# Designing a minibinder for antibiotic biosynthesis monooxygenase

Target, antibiotic biosynthesis monooxygenase from Gammaproteobacteria: MLTIIARPTVDPTQLEKVKAAMLELVMQSRQEEGCLFYELHQDKQQSNRFVFVETWQNKALWKQHMEGEAIRTFNEKISGAIIGFELQEMTKIA

Starting binder: SPELEKEVKEEAKKSPLFNFYYMSYYFQFRDAAEGKVTISEEILEELGATAEEIKNDPIKYAYELAKKKAQ

Here is the predicted structure of the unmutated complex.
């Protein structure tokens, strides 16, 4: 199993547009092959900071998701609106 | 450089996986240039570059590393 933690920081002037696109991405991603868990969290102190928490059966299915239409549509909608980003690929150990 | 930025944009359109890794490394290297994080020895060895070189050209080194990771 693969855990993905993705931490985008959003341009605050585009927050509502990006948040709407993120919610659509969550709904689409949950239906994809190999997606075991897919959640979006918004920071309570800095509302333009988000965390995607994802679990995938394996890295190959996550890579397939990353090349898929949900991600391509998302990227088109949010073009230029991300001002910070961190990615962690993790193994669940408990 | 404007030429490299065009290459990054073209590659990002072809491969969202490349774009994902590129963004991760670009922001890490930018943050390192601001003194917020340290670039790991593993990254220095993989790029064959010093931390100073990476901090002075974060786009170039993020592109190189993201290409490797997306292969």
């Amino acid at each position: 199993m693969l855990t993905i933690i993705a931490r985008p920081t959003v341009d605050p002037t585009q927050l509502e547009k990006v948040k709407a696109a993120m919610l659509e991405l969550v709904m689409q991603s949950r239906q994809e092959e190999g997606c075991l868990f897919y959640e979006l969290h918004q920071d309570k102190q800095q509302s333009n900071r988000f965390v995607f928490v994802e679990t995938w059966q394996n890295k190959a299915l996550w890579k397939q998701h990353m090349e898929g239409e949900a991600i391509r549509t998302f990227n088109e909608k949010i073009s230029g609106a991300i001002i910070g980003f961190e990615l962690q690929e993790m193994t669940k150990i408990a | 450089s404007p030429e490299l930025e065009k290459e990054v944009k073209e590659e990002a359109k072809k491969s969202p996986l490349f774009n994902f890794y590129y963004m991760s490394y670009y922001f890490q290297f930018r943050d390192a240039a601001e003194g917020k994080v340290t670039i790991s020895e593993e990254i220095l060895e993989e790029l064959g570059a010093t931390a100073e070189e990476i901090k002075n050209d974060p786009i170039k080194y993020a592109y190189e590393l993201a290409k490797k990771k997306a292969q």

Every structure and outcome here is a computer prediction, not a laboratory measurement.

## Variant 1

Is swapping the binder's serine 24 to tryptophan likely to harm binding?

Result: Yes, likely harmful. Ser24 rests against target Phe85. Tryptophan keeps that contact, reaches target Leu87 and hydrogen-bonds to its backbone, so the contacts alone don't explain the decline. The starting design remains the baseline, the best so far.

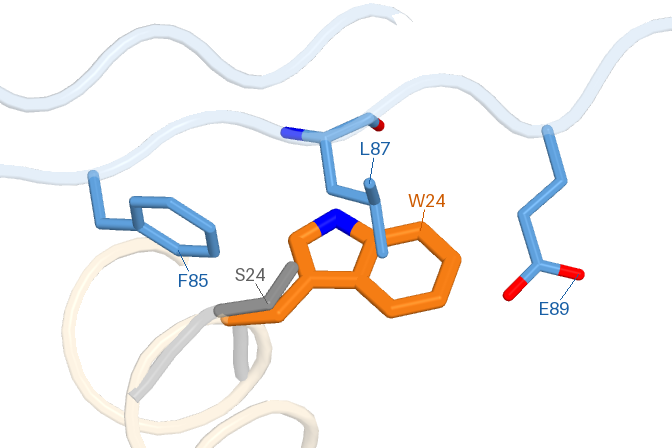
Serine 24 (old, gray) to tryptophan (new, orange), with target Phe85, Leu87 and Glu89 in blue. Only one of the repeated predictions is pictured each time, with dashes for its possible hydrogen bonds; the text follows the consensus of the predictions, so the two can differ.

## Variant 2

Is lysine 69 to arginine favourable or unfavourable for binding?

Result: Neither; it looks neutral in the prediction. Binder Lys69 sits near the like-charged target Lys59. Arginine, still positive, only grazes target Lys63. The baseline keeps lysine.

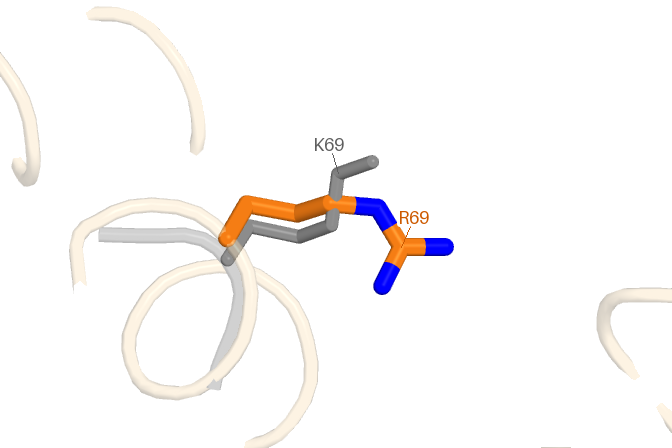
Lysine 69 to arginine, with no target residue near enough to draw.

## Variant 3

Do serine 24 to methionine and arginine 30 to tryptophan improve recognition of the target?

Result: No, predicted recognition worsens sharply. Ser24 contacts target Phe85 and Arg30 brushes target Ile83, but the variant cannot be placed reliably, leaving the cause unclear. Neither swap is kept.

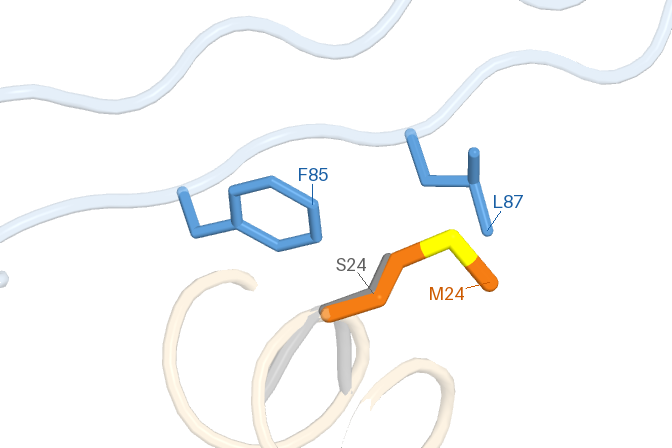
Serine 24 to methionine, overlaid on the earlier pose beside target Phe85 and Leu87.

## Variant 4

Is binding lost with phenylalanine 27 to leucine and arginine 30 to leucine?

Result: Yes, predicted binding declines steeply. Phe27 covers the target strand at Ile83, Gly84 and Phe85. Leu27 misses Ile83, as does Leu30. A broad ring may cover this surface better, though either swap could be responsible. Both are dropped.

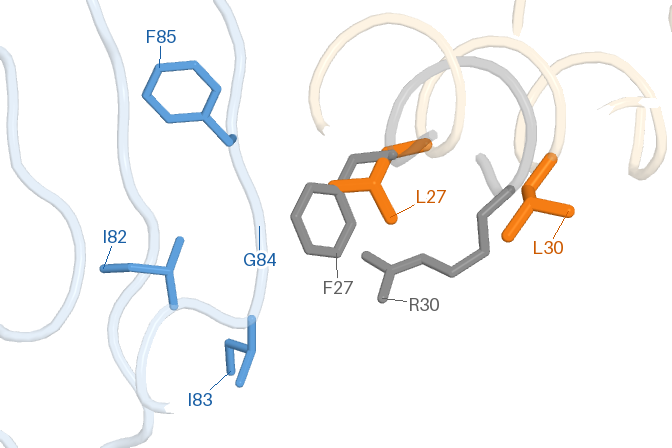
Phenylalanine 27 and arginine 30 to leucine, with target Ile82, Ile83, Gly84 and Phe85.

## Variant 5

Do lysine 13 to asparagine and leucine 17 to glutamine help or harm binding?

Result: They harm predicted binding badly. Leu17 nestles against target Trp62, Lys63 and Met66. In the variant the binder sits differently: Gln17 meets target Phe85, and position 13's backbone hydrogen bond moves from target Arg72 to Lys63. Polar glutamine may suit leucine's greasy patch poorly, but its effect isn't isolated. The baseline stands.

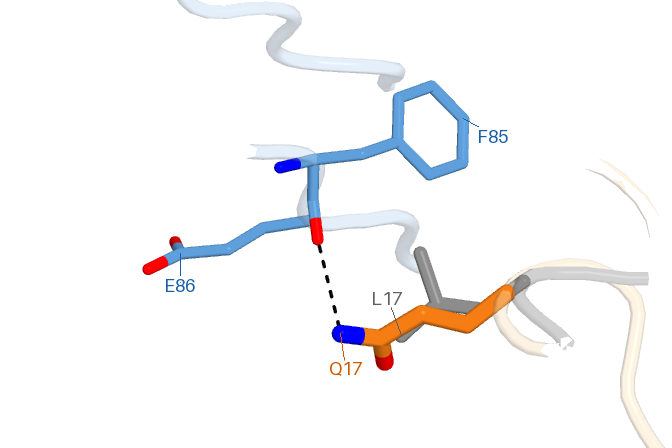
Leucine 17 to glutamine near target Phe85 and Glu86, with the old binder overlaid on the new pose.

## Variant 6

Are leucine 17 to isoleucine and phenylalanine 20 to tryptophan likely to harm binding?

Result: No, likely beneficial. Ile17 keeps leucine's packing but loses a backbone hydrogen bond to target Glu67. Phe20 touches target Trp62, Met66, Phe85 and Leu87; tryptophan gives up Trp62, adds Ala6, Ile71 and Phe74, and hydrogen-bonds to Asn75. Its larger ring and NH group plausibly suit this mostly hydrophobic site. Both swaps enter the baseline.

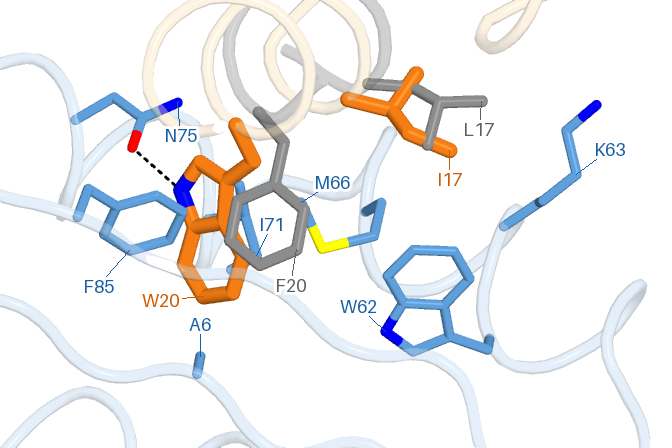
Phenylalanine 20 to tryptophan and leucine 17 to isoleucine, with target residues including Trp62, Met66, Asn75 and Phe85.

## Variant 7

Are isoleucine 17 to leucine and serine 24 to asparagine favourable or unfavourable?

Result: Favourable, by prediction. Leu17 recovers the backbone hydrogen bond to target Glu67. Asn24 retains the bond that Ser24 now makes to target Leu87's backbone, and its amide is a natural partner for an exposed strand edge. The pair shares the credit and joins the baseline.

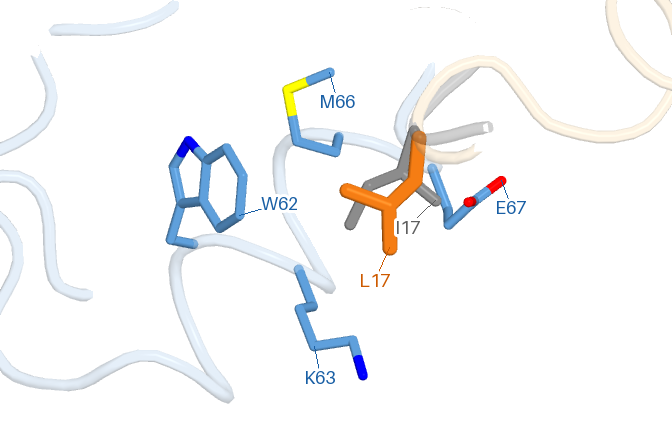
Isoleucine 17 to leucine, with target Trp62, Lys63, Met66 and Glu67.

## Variant 8

Does leucine 17 to lysine improve recognition?

Result: No, predicted recognition worsens greatly. Lysine loses leucine's contact with target Trp62 and brings a positive charge close to target Lys63. Repulsion and poorer hydrophobic packing probably both count. Leucine stays.

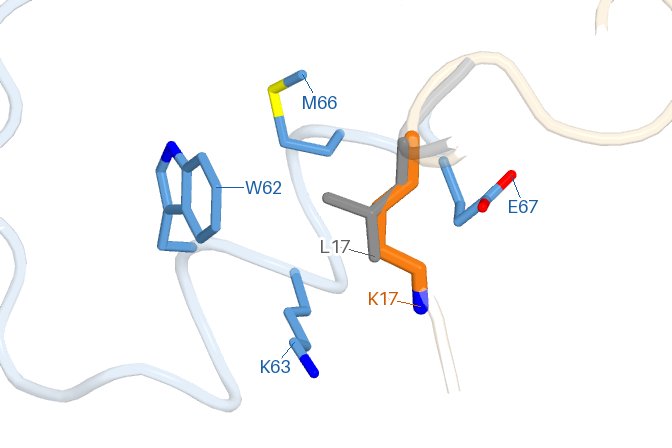
Leucine 17 to lysine, with target Trp62, Lys63, Met66 and Glu67.

## Variant 9

Is binding lost with asparagine 19 to phenylalanine?

Result: No, the prediction shows a gain. Both side chains only skim target Asn75, so the benefit may be indirect. Binder Pro16 and Leu17 now press against target Glu67, while Trp20 gains packing with target Asn75 and leaves Ile71 and Leu87. Phe19 enters the baseline.

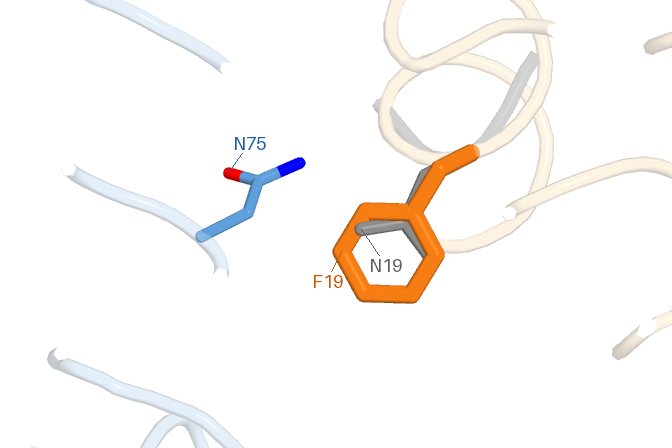
Asparagine 19 to phenylalanine, beside target Asn75.

## Variant 10

Do proline 16 to phenylalanine and lysine 69 to leucine help or harm binding?

Result: They harm predicted binding severely. Pro16 fits against target Glu67, Ile71 and Arg72, while Lys69 hardly reaches target Lys63. No dependable pose emerges for the variant. Losing the compact proline at the start of the binder's second helix is a plausible but unproven cause. Both swaps are discarded.

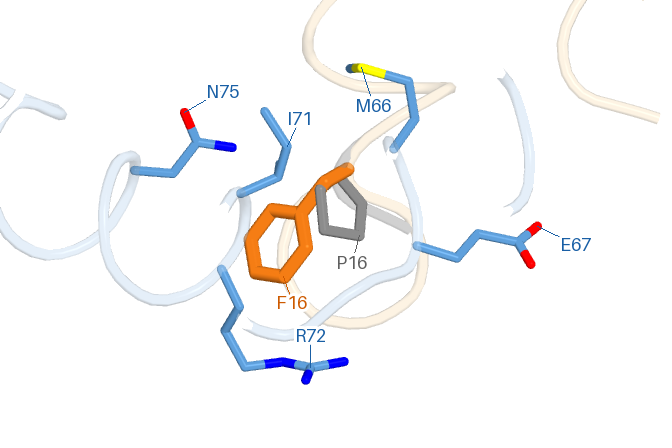
Proline 16 to phenylalanine, with target Met66, Glu67, Ile71, Arg72 and Asn75.

## Variant 11

Is methionine 23 to isoleucine likely to harm binding?

Result: No, likely neutral. Met23 touches target Ile82 and Phe85, and isoleucine keeps only Phe85, suggesting that this Ile82 contact is dispensable. The baseline retains methionine.

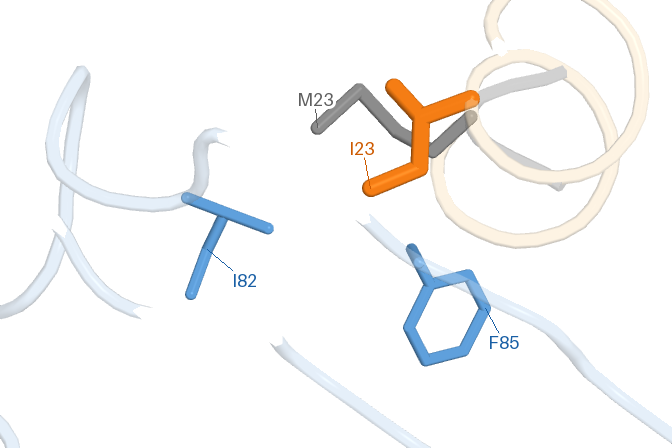
Methionine 23 to isoleucine, with target Ile82 and Phe85.

## Variant 12

Is asparagine 24 to glutamate favourable or unfavourable?

Result: Unfavourable in the model. Glutamate still lies against target Phe85 and Leu87 but loses the hydrogen bond to Leu87's backbone. Unlike asparagine, its charged side chain cannot donate a hydrogen bond, which may explain the cost. Asn24 stays.

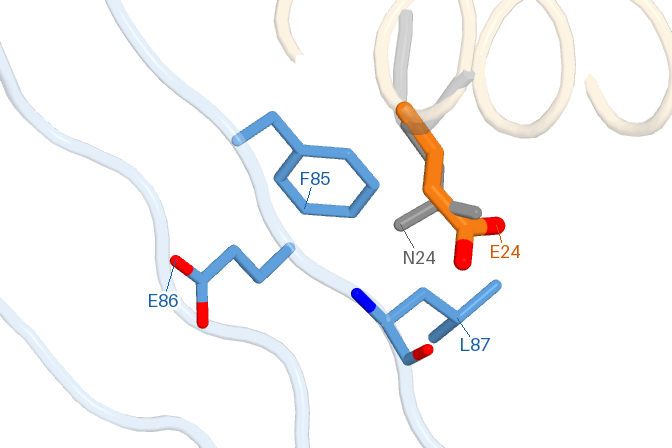
Asparagine 24 to glutamate, with target Phe85, Glu86 and Leu87.

## Variant 13

Do lysine 14 to arginine and tyrosine 21 to leucine improve recognition?

Result: No, predicted recognition worsens. Tyr21 lies against target Trp62, Leu87 and Glu89 and hydrogen-bonds to Glu89; leucine merely brushes Leu87. Position 14 trades a faint touch on target Glu67 for a backbone hydrogen bond to Arg72, apparently too little to compensate. Neither swap is kept.

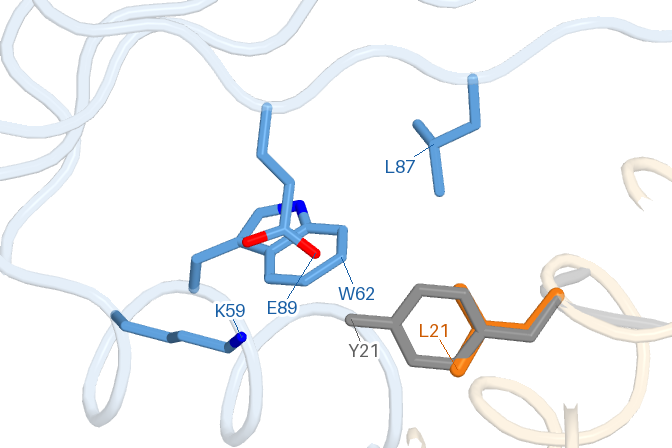
Tyrosine 21 to leucine, with target Lys59, Trp62, Leu87 and Glu89.

## Variant 14

Is binding lost with leucine 17 to methionine and alanine 70 to serine?

Result: No, predicted binding is preserved. Flexible, hydrophobic methionine covers target Trp62, Lys63 and Met66 much as leucine does, though it leaves Glu67. Position 70 grazes target Lys63 either way. The baseline is unchanged.

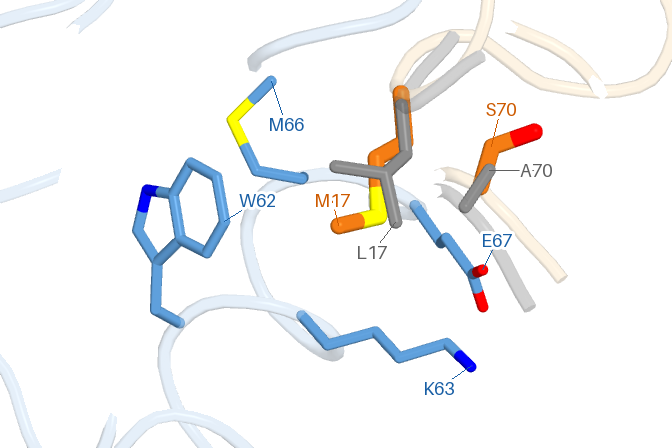
Leucine 17 to methionine and alanine 70 to serine, with target Trp62, Lys63, Met66 and Glu67.

## Variant 15

Do tyrosine 21 to aspartate and arginine 30 to valine help or harm binding?

Result: They harm predicted binding. Neither new residue holds a lasting contact. Arg30 only brushes target Ile83, so losing tyrosine's packing and its bond to target Glu89 seems the likelier cause. Both swaps are dropped.

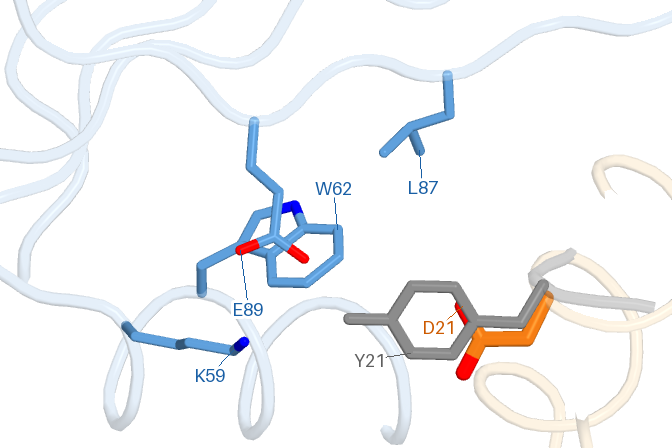
Tyrosine 21 to aspartate, with target Lys59, Trp62, Leu87 and Glu89.

## Variant 16

Are tryptophan 20 to glutamine and asparagine 24 to phenylalanine likely to harm binding?

Result: Yes, likely very harmful. Gln20 loses tryptophan's contacts with target Phe74, Asn75, Ile78 and Ile82. Phe24 lies along the target strand without asparagine's hydrogen bond to Leu87. Either loss could matter, and the baseline stands.

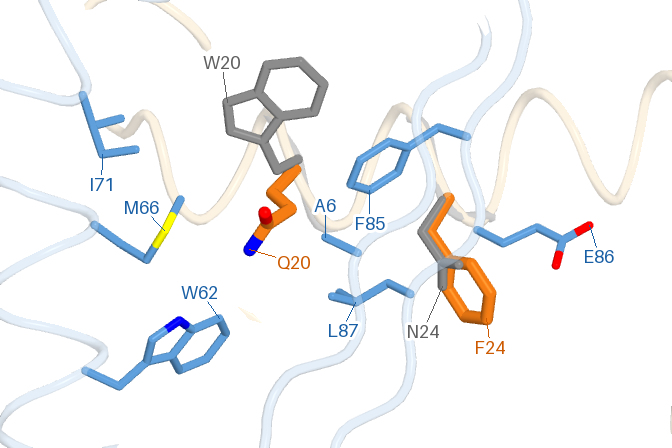
Tryptophan 20 to glutamine and asparagine 24 to phenylalanine, with target residues including Met66, Phe85 and Leu87.

## Variant 17

Is leucine 17 to phenylalanine favourable or unfavourable?

Result: Strongly unfavourable in the prediction. The ring still meets target Trp62, Lys63 and Met66, but binder positions 16 and 17 both lose target Glu67, and Trp20 shifts. Methionine causes some similar shifts without penalty, so the rigid ring itself may fit poorly. Leucine remains.

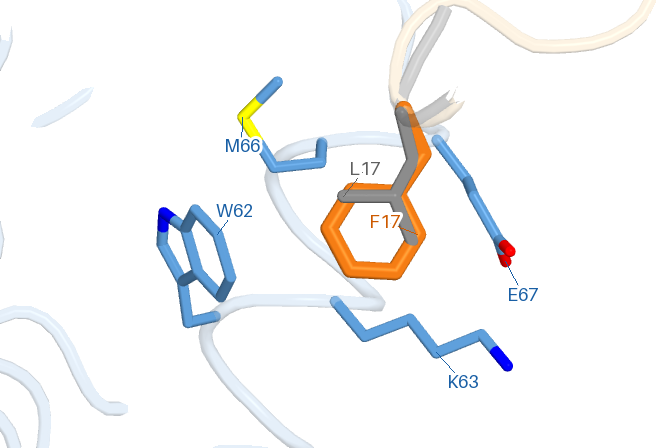
Leucine 17 to phenylalanine, with target Trp62, Lys63, Met66 and Glu67.

## Variant 18

Do asparagine 24 to aspartate and phenylalanine 27 to valine improve recognition?

Result: No, predicted recognition worsens drastically. Asp24 leaves target Phe85 and Leu87 for Asn75, and Val27 keeps none of phenylalanine's contacts. Both positions lose the target strand, so blame can't be assigned. Neither swap is kept.

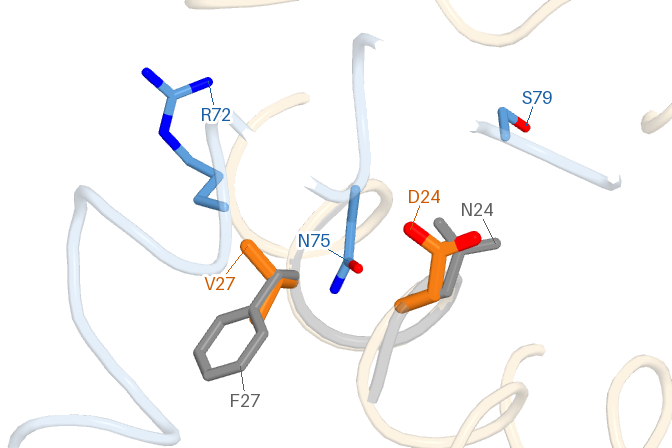
Asparagine 24 to aspartate and phenylalanine 27 to valine near target Arg72, Asn75 and Ser79, with the old binder overlaid on the new pose.

## The final design

The best design is variant 9: SPELEKEVKEEAKKSPLFFWYYMNYYFQFRDAAEGKVTISEEILEELGATAEEIKNDPIKYAYELAKKKAQ

It differs from the start at Phe19, Trp20 and Asn24, and is predicted to bind far better, with a confidently modelled interface.

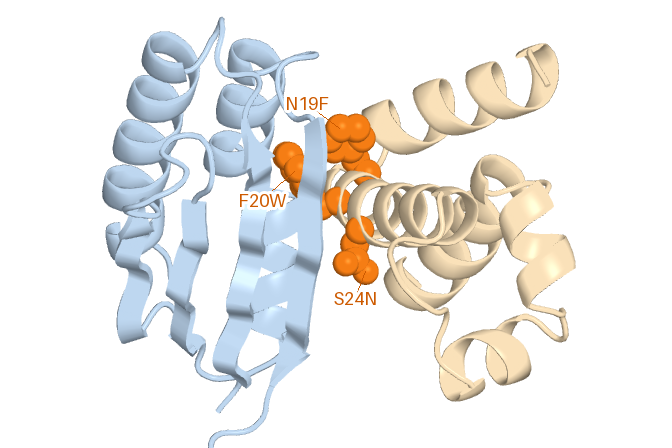
The final complex, with the target pale blue, the binder pale orange and changed side chains as orange spheres.

## What this target wants

The predictions favour a binder helix laid across the target's helices and neighbouring strand. On the binder, they favour leucine at 17, or perhaps methionine, against target Trp62 and Met66, and tryptophan at 20, reaching target Phe74, Asn75 and Phe85. Asparagine at 24 bonds to target Leu87's backbone, and phenylalanine at 19 helps for less obvious reasons.

Binder Pro16, Tyr21 and Phe27 look worth keeping, though each was only changed alongside another residue. Position 23 accepts methionine or isoleucine.

The predictions argue against lysine or phenylalanine at 17, against glutamate or tryptophan at 24, and, more tentatively, against giving up the aromatic rings at 20, 21 and 27.